# Tuning a nanobody against a catfish cystatin

Our target was a cystatin domain-containing protein from Siluroidei.

Target sequence: MCTTGIAGGWSEWMEVDDEVKKICLLLKPEAEKKTKRKFPVYLHLNYRRQVVAGSNYEMKVHVGNDSCLFLRVFQGLGPNAKLELQKAVVIPLPSIIIH

Starting nanobody, numbered sequentially along the chain: EVQLVESGGGVVQPGGSLRLSCAASGFDISINDMYWYRQAAGIERELIASIYPFGALYYVKSVKGRFTISRDNSENTMYLQMNSLRAEDTGLYYCAKKTLVIRVFGSSVPDAPIYWGQGTLVTVSS

Predicted structure:
């Protein structure tokens, strides 16, 4: 089995594929609820992954007006796993460092 | 309508290989938790492998290194490649799905229902 990173380490930022775009779109209503904003502009930028007991994902979405939505999502494993939106914040674009 | 149709089961000798398929319709496998279970006679169904959104994988110890779960999103089909088969792998193999549930941190939500296929029989015997 080959992995792209060390357990507990974050991958490099990667371009989104169609699967990630679909998941980002499914997260949009919860992100709007958490930030108390609507995002008529919602353009996927990139994402990265951290392997834990499950996986953490961080995603950047361009939301217009020089703004970026930063999302953190946890995906557990096993029959009771659920996607959990843990963080949704709007930050300025371009951001040199996103934490 | 959600449908899951397994195929590829059969009779093989110990040490042999089989590839199972799970053709899905009525939903997008790429954004659902997808599972392979198996059931030997007189035993409850047991989870053996999972593939999740973002492509995360899980295997139980008894199959890790011998079985590989994968999917083809363009065909909406999940696979289980089974190598180095043993007599104890004999059983009815089911694919299953759970609807992706998104929760806000700290909230409690009911478990999503599991949808099952009809199963495909794998027999490992001399």
């Amino acid at each position: 089995m080959c992995t792209t990173g060390i357990a507990g380490g974050w991958s490099e930022w990667m371009e989104v594929d169609d699967e990630v775009k679909k998941i980002c779109l499914l997260l949009k209503p919860e992100a709007e609820k958490k930030t108390k904003r609507k995002f008529p502009v919602y353009l996927h930028l990139n994402y990265r992954r951290q392997v834990v007991a499950g996986s953490n994902y961080e995603m950047k979405v361009h939301v217009g007006n020089d703004s970026c939505l930063f999302l953190r999502v946890f995906q557990g494993l096993g029959p009771n796993a659920k996607l959990e939106l843990q963080k949704a914040v709007v930050i300025p674009l371009p951001s040199i460092i996103i934490h | 309508e959600v449908q899951l149709v397994e195929s590829g089961g059969g009779v093989v000798q110990p040490g042999g290989s089989l590839r199972l398929s799970c053709a899905a319709s009525g939903f997008d496998i790429s954004i659902n938790d997808m599972y392979w279970y198996r059931q030997a006679a007189g035993i409850e169904r047991e989870l053996i492998a999972s593939i999740y959104p973002f492509g995360a994988l899980y295997y139980v110890k008894s199959v890790k290194g011998r079985f590989t779960i994968s999917r083809d999103n363009s065909e909406n089909t999940m696979y289980l490649q089974m190598n180095s088969l043993r007599a104890e792998d004999t059983g009815l193999y089911y694919c299953a799905k759970k609807t992706l549930v998104i929760r806000v941190f700290g909230s409690s939500v009911p478990d999503a229902p599991i949808y099952w296929g009809q199963g495909t029989l794998v027999t490992v015997s001399s």

Every structure and change in binding described here was predicted by computer, and none was measured at the bench.

## 1. Position 111

We began in the binder's CDR3, with histidine in place of Asp111, which formed a salt bridge with the target's Lys82. Predicted binding was far weaker, and the variant could not be placed reliably. Histidine lacks the negative charge, which probably explains the loss.

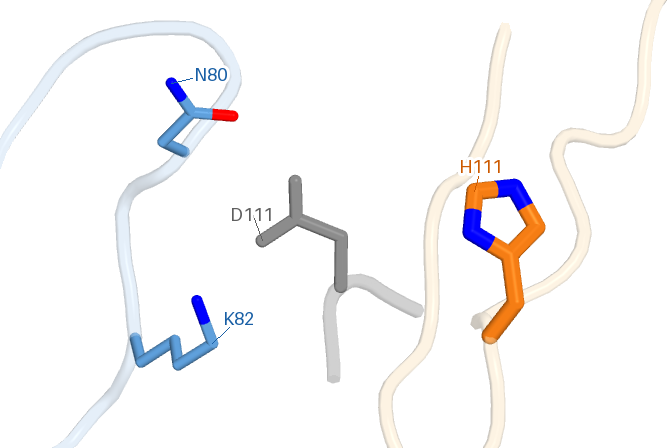
Histidine in place of Asp111, overlaid on the earlier pose, with the old side chain gray, the new one orange and target residues Asn80 and Lys82 blue. The close-ups each come from a single predicted structure, whose polar contacts are dashed; the description keeps to bonds found in a majority of the models.

## 2. Position 52

Next came phenylalanine in place of Tyr52. This CDR2 tyrosine lay against the target's Gln75, Leu77 and Ala81 and hydrogen-bonded to its Gly78 backbone. The variant ranked far lower, with no dependable pose. Only the hydroxyl had gone, suggesting that its hydrogen bond mattered.

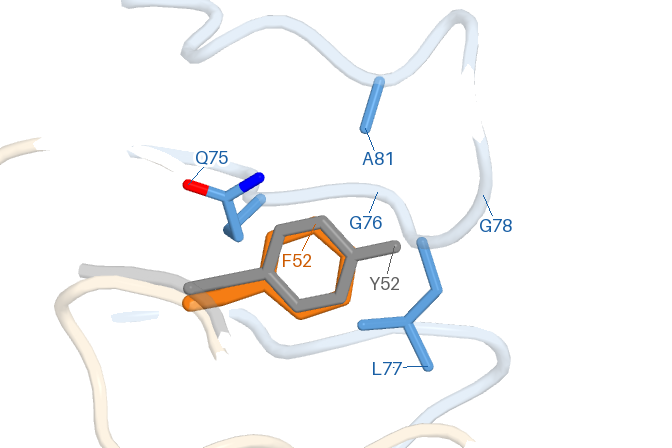
Phenylalanine in place of Tyr52, overlaid on the earlier pose near target Gln75, Leu77 and Gly78.

## 3. Position 111

This round put asparagine in place of Asp111, the partner of target Lys82. The modelled interaction got much weaker and its geometry uncertain. Asparagine is nearly aspartate's shape but neutral, so charge again looked important.

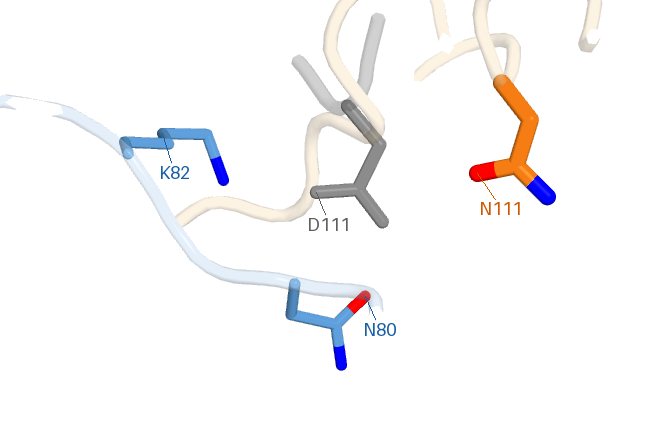
Asparagine in place of Asp111, superimposed on the earlier pose beside target Asn80 and Lys82.

## 4. Position 52

Back at the target's Gly78 loop, we had asparagine in place of Tyr52. It was a poorer predicted binder, without a trustworthy pose. Asparagine is probably too short to reproduce tyrosine's contacts, though why it cost less than phenylalanine was unclear.

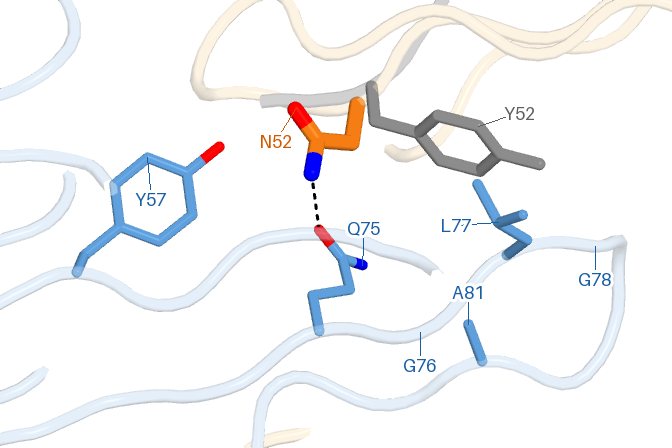
Asparagine in place of Tyr52, near target Gln75, Leu77, Gly78 and Ala81.

## 5. Positions 55 and 111

Two mutations came together: proline in place of Gly55, which grazed target Glu19, and glycine in place of Asp111, opposite target Lys82. The pair was expected to reduce affinity sharply, and gave no reliable structure. Losing the salt bridge could account for that, so proline's effect stayed unknown.

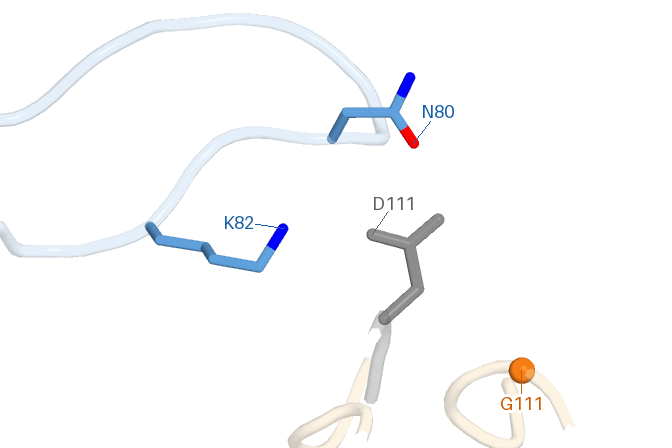
Glycine in place of Asp111, overlaid on the earlier pose by target Asn80 and Lys82.

## 6. Positions 102 and 104

Here CDR3 took valine in place of Ile102 and asparagine in place of Val104. The isoleucine nestled among the target's Leu26, Leu27 and Leu83, while the old valine touched its Glu30. This design ranked far lower, and its placement was uncertain. Both mutations removed nonpolar surface, a plausible cause, but we could not divide the blame.

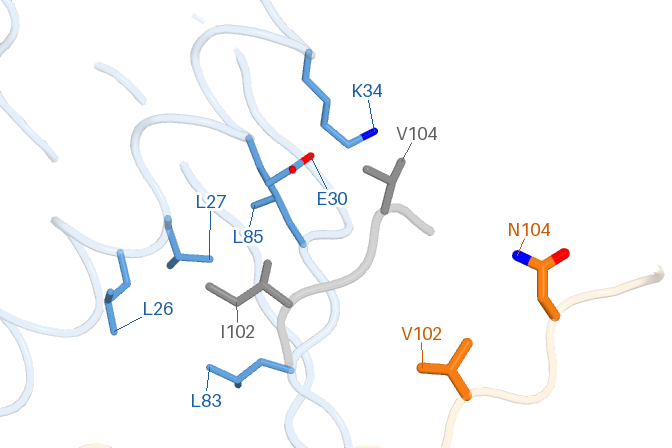
Valine in place of Ile102 and asparagine in place of Val104, overlaid on the earlier pose near target Leu26, Leu27, Glu30 and Leu83.

## 7. Position 30

Over in CDR1 came lysine in place of Ser30, which rested against Glu19 on the target's helix. Predicted binding was weaker. You might have expected a salt bridge, but no credible pose emerged to show one. Perhaps lysine was too long, or too near the target's Lys22.

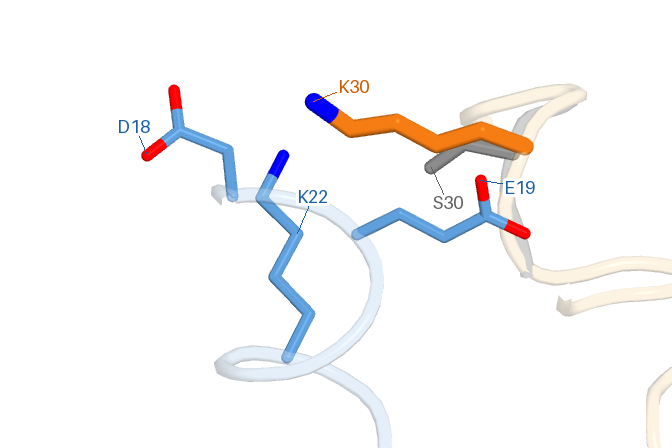
Lysine in place of Ser30, with target Asp18, Glu19 and Lys22.

## 8. Position 33

Staying in CDR1, we had asparagine in place of Asp33, which only brushed the target's Gln75 and Ala81. The variant ranked higher and became the working design.

Asn33 hydrogen-bonded to the backbone of target Ala81, and the binder's Asp111 gained contact with target Asn80. The likely reason is that an amide can donate a hydrogen bond to a backbone carbonyl, which a charged carboxylate cannot.

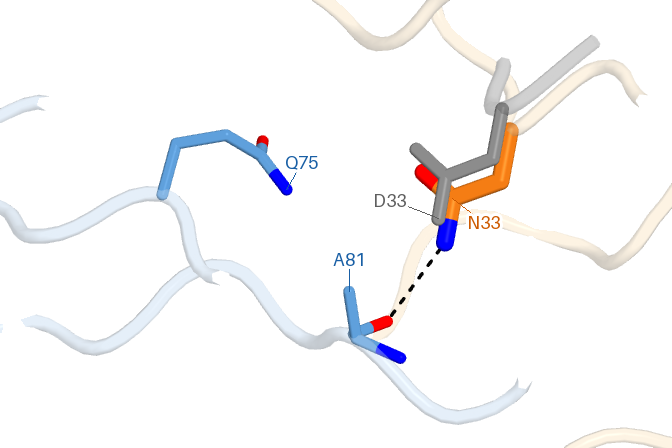
Asparagine in place of Asp33, beside target Gln75 and Ala81.

## 9. Positions 30 and 103

This round combined proline in place of Ser30, next to target Glu19, with serine in place of Arg103. The arginine lay against the target's Lys82 and Glu84 and paired, backbone to backbone, with its Leu83 and Leu85. Predicted binding was about the same, and neither mutation was kept.

Pro30 held serine's contact and Ser103 kept the backbone bonds, although arginine's packing vanished and the binder's Ile102 lost touch with target Leu83. Position 103 seemed to work mainly through its backbone.

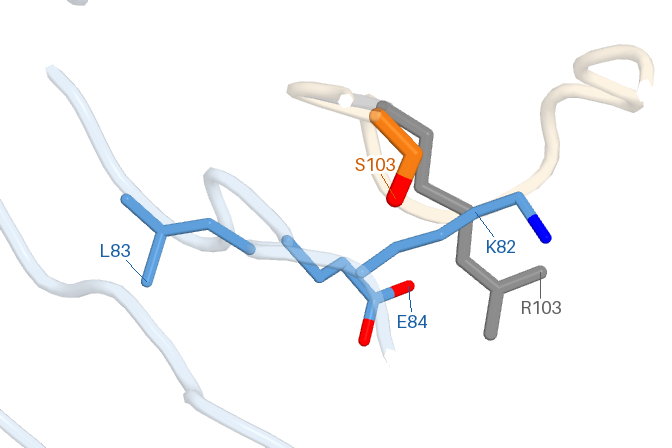
Serine in place of Arg103, along target Lys82, Leu83 and Glu84.

## 10. Position 104

Then came threonine in place of Val104, which by now only skimmed the target's Glu30, Lys34, Glu84 and Leu85. The ranking hardly moved, so valine stayed. Threonine settled against target Glu30 and Leu85, its similar branched shape presumably making it an even trade.

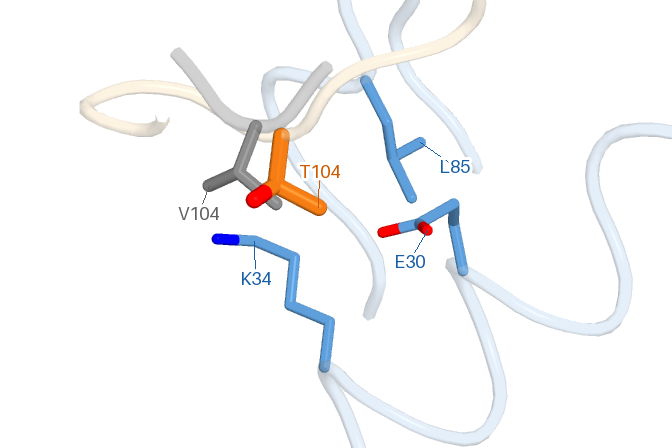
Threonine in place of Val104, near target Glu30, Lys34 and Leu85.

## 11. Positions 101 and 105

Now we had arginine in place of Val101 and proline in place of Phe105. Along the target's strand, the valine touched Lys82 and shared a backbone hydrogen bond with Leu83; the phenylalanine touched Glu84 and Gln86 and bonded likewise with Leu85. The modelled interaction got stronger, and both mutations joined the working design.

Arg101 kept valine's contacts. Pro105 kept the packing but lost the backbone bond, as suits a residue with no amide hydrogen, and the binder's Ile102 parted from target Leu83. These contacts did not explain the gain. Proline may have stiffened the loop, but neither mutation was tested alone.

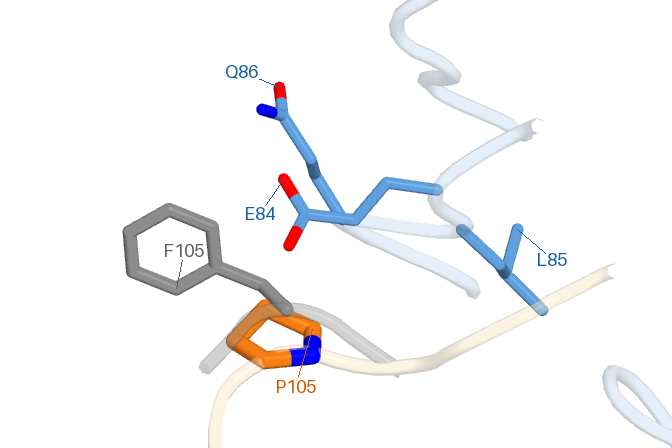
Proline in place of Phe105, beside target Glu84, Leu85 and Gln86.

## 12. Position 33

The next mutation put aspartate back in place of Asn33, which was bonded to the backbone of target Ala81. The result was a far poorer predicted binder with no convincing pose. That supported the idea that this spot suits a neutral hydrogen-bond donor better than an acid.

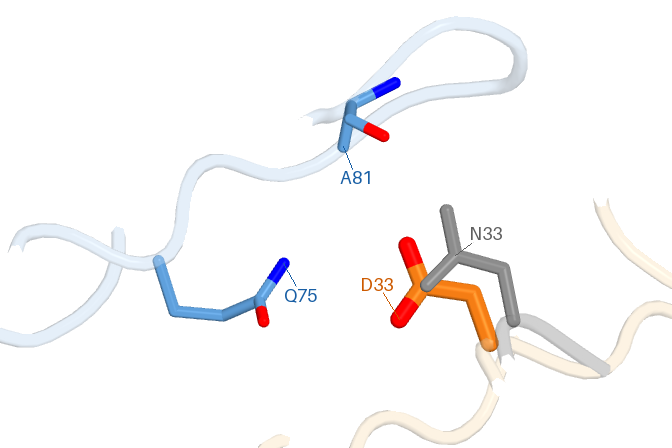
Aspartate in place of Asn33, overlaid on the earlier pose near target Gln75 and Ala81.

## 13. Positions 52 and 100

Arginine in place of Tyr52 arrived with histidine in place of Leu100. The tyrosine held the target's Gly78 loop, and the leucine met its Leu83. Predicted binding was much weaker, leaving the new contacts uncertain. Earlier rounds made the missing tyrosine a suspect, though a polar histidine against leucine may also have hurt.

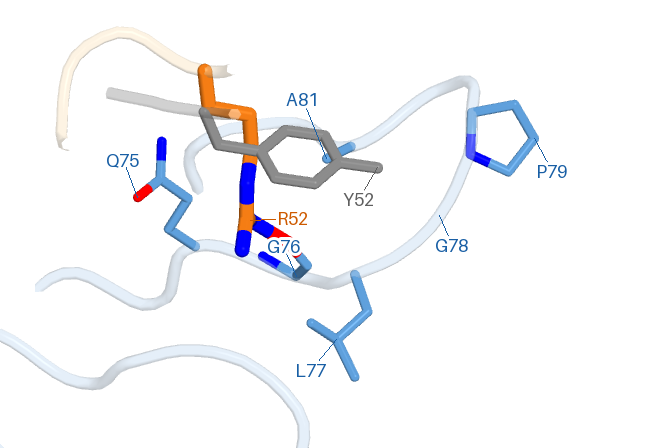
Arginine in place of Tyr52, with target Gln75 through Pro79 and Ala81.

## 14. Positions 53 and 55

CDR2 next received serine in place of Pro53, which leaned on target Ile23, and isoleucine in place of Gly55, at the fringe of target Glu19. The variant ranked far lower and had no reliable placement. Proline restrains a backbone and glycine permits unusual turns, so either mutation might have distorted the loop.

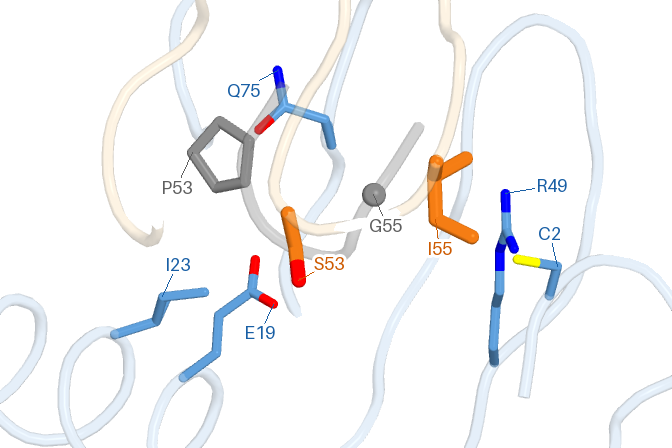
Serine in place of Pro53 and isoleucine in place of Gly55, overlaid on the earlier pose near target Glu19, Ile23 and Arg49.

## 15. Positions 53 and 111

Serine in place of Pro53, by target Ile23, now came with methionine in place of Asp111, which engaged target Asn80 and Lys82. Together they were expected to reduce affinity greatly, and the pose was doubtful. With the salt bridge also removed, we still could not judge serine alone.

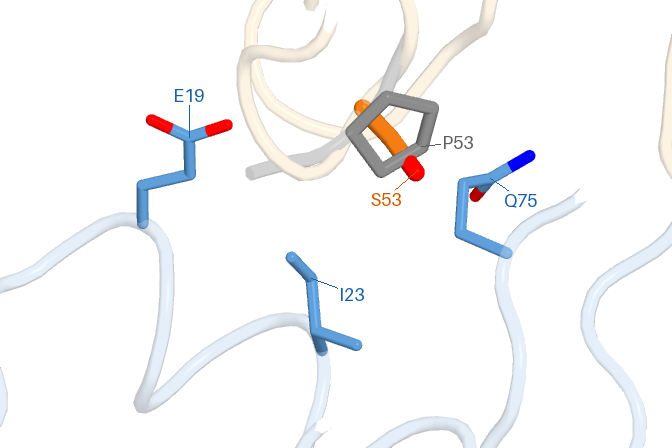
Serine in place of Pro53, superimposed on the earlier pose with target Glu19, Ile23 and Gln75.

## 16. Position 101

This round tried glutamine in place of Arg101, which touched target Lys82 and paired with the backbone of target Leu83. The modelled interaction was essentially unchanged, and arginine remained. Glutamine made the same contacts, suggesting that a positive charge was unnecessary here.

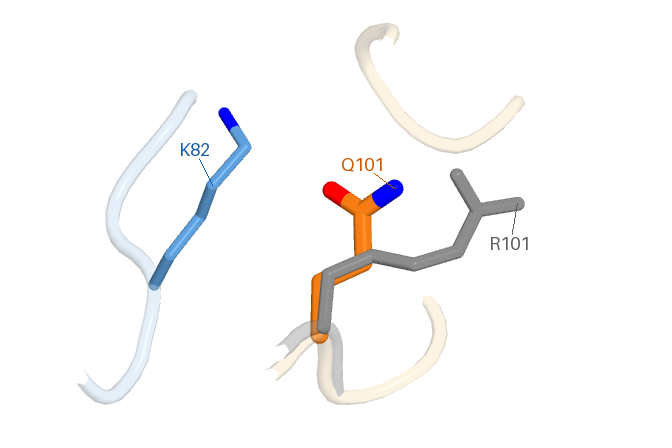
Glutamine in place of Arg101, next to target Lys82.

## 17. Position 103

Then we had lysine in place of Arg103, which now added a salt bridge with target Glu84 to its packing and backbone bonds. The two designs ranked about equally, so arginine stayed. Lysine preserved all those contacts, probably because it too is long and positive, and the binder's Val104 gained contact with target Glu30.

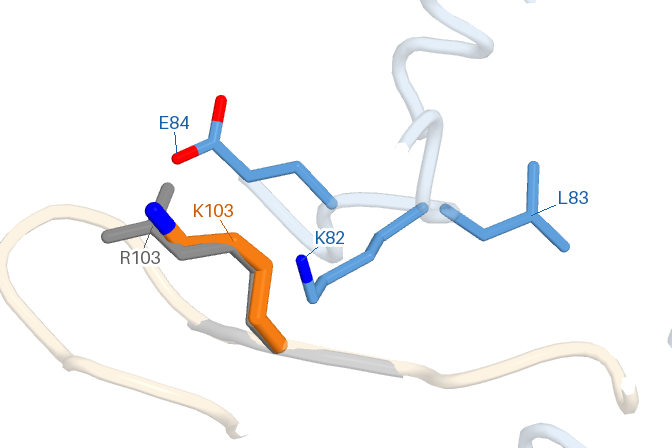
Lysine in place of Arg103, with target Lys82, Leu83 and Glu84.

## 18. Position 100

Valine in place of Leu100 shortened a side chain facing target Leu83. Predicted binding held steady, and the working design kept leucine. Valine reached the same partner, so a smaller nonpolar group apparently sufficed.

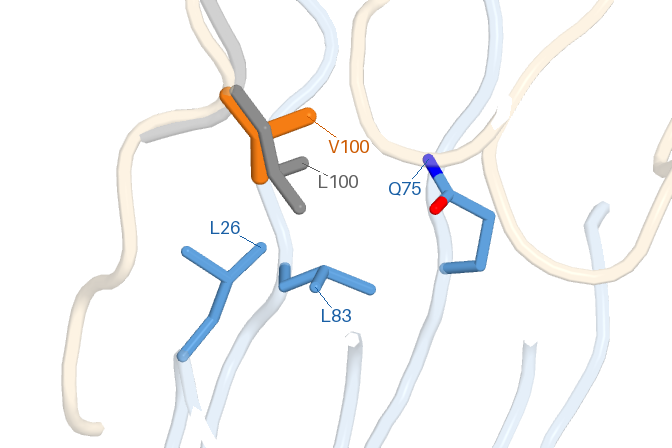
Valine in place of Leu100, among target Leu26, Gln75 and Leu83.

## 19. Position 54

In CDR2 we had leucine in place of Phe54. The ring sat among the target's Val20, Ile23, Tyr57, Met59 and Leu83, while the backbone hydrogen-bonded to its Glu19. This mutation was expected to enhance affinity, and it was kept.

Leu54 gave up target Met59 and Leu83 but retained the rest, adding packing against target Glu19 and a hydrogen bond from its own backbone to target Tyr57. The binder's Ile31 also reached target Ile23. The smaller side chain may have let the loops sit closer.

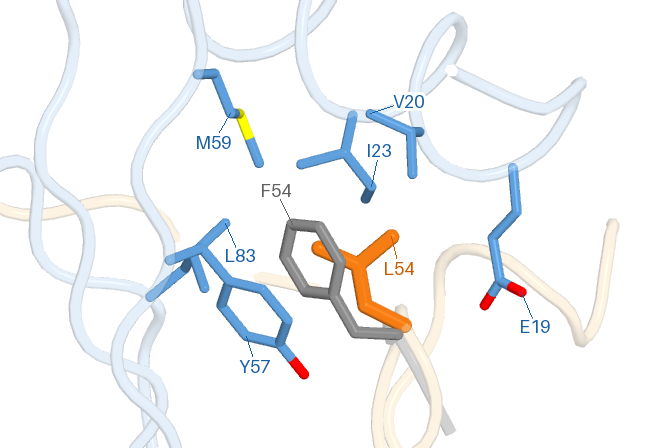
Leucine in place of Phe54, with target Glu19, Val20, Ile23, Tyr57, Met59 and Leu83.

## What the predictions favored

The best design came from round 19, carried Asn33, Leu54, Arg101 and Pro105, and ranked far higher than the start. Its interface was predicted with moderate confidence.

Final sequence: EVQLVESGGGVVQPGGSLRLSCAASGFDISINNMYWYRQAAGIERELIASIYPLGALYYVKSVKGRFTISRDNSENTMYLQMNSLRAEDTGLYYCAKKTLRIRVPGSSVPDAPIYWGQGTLVTVSS

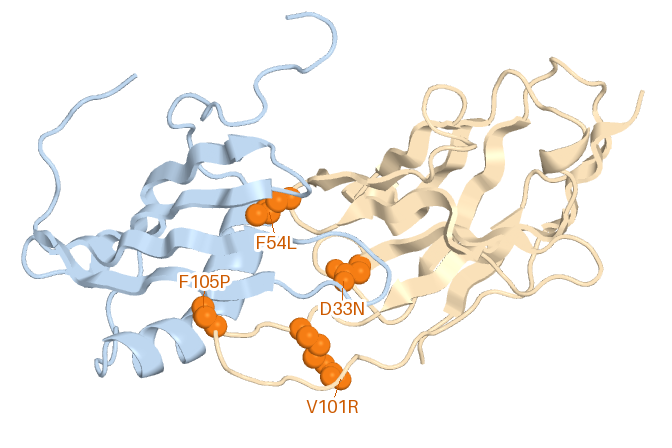
The final complex, with the target pale blue, the binder pale orange and the side chains that differ from the start as orange spheres.

So what did this target want? Around its loop from Gly76 to Lys82, the predictions favored precise polar partners on the binder: tyrosine with its hydroxyl at 52, a neutral amide at 33 and a negative charge at 111.

Against the target's helix, they favored leucine over phenylalanine at binder position 54. The binder's Ile31, Pro53 and Ile102 supplied further nonpolar packing, and its Asp28 and Arg71 made salt bridges, though none of these was tested alone. Along the target's strand, backbone pairing at binder positions 101 and 103 seemed to matter more than the side chains, with leucine or valine at 100 and room for proline at 105.

The predictions argued against replacing the binder's Tyr52 or Asp111, or putting aspartate at 33 or lysine at 30. On the weaker evidence of paired mutations, they also favored leaving its Pro53, Gly55 and Ile102 as they were.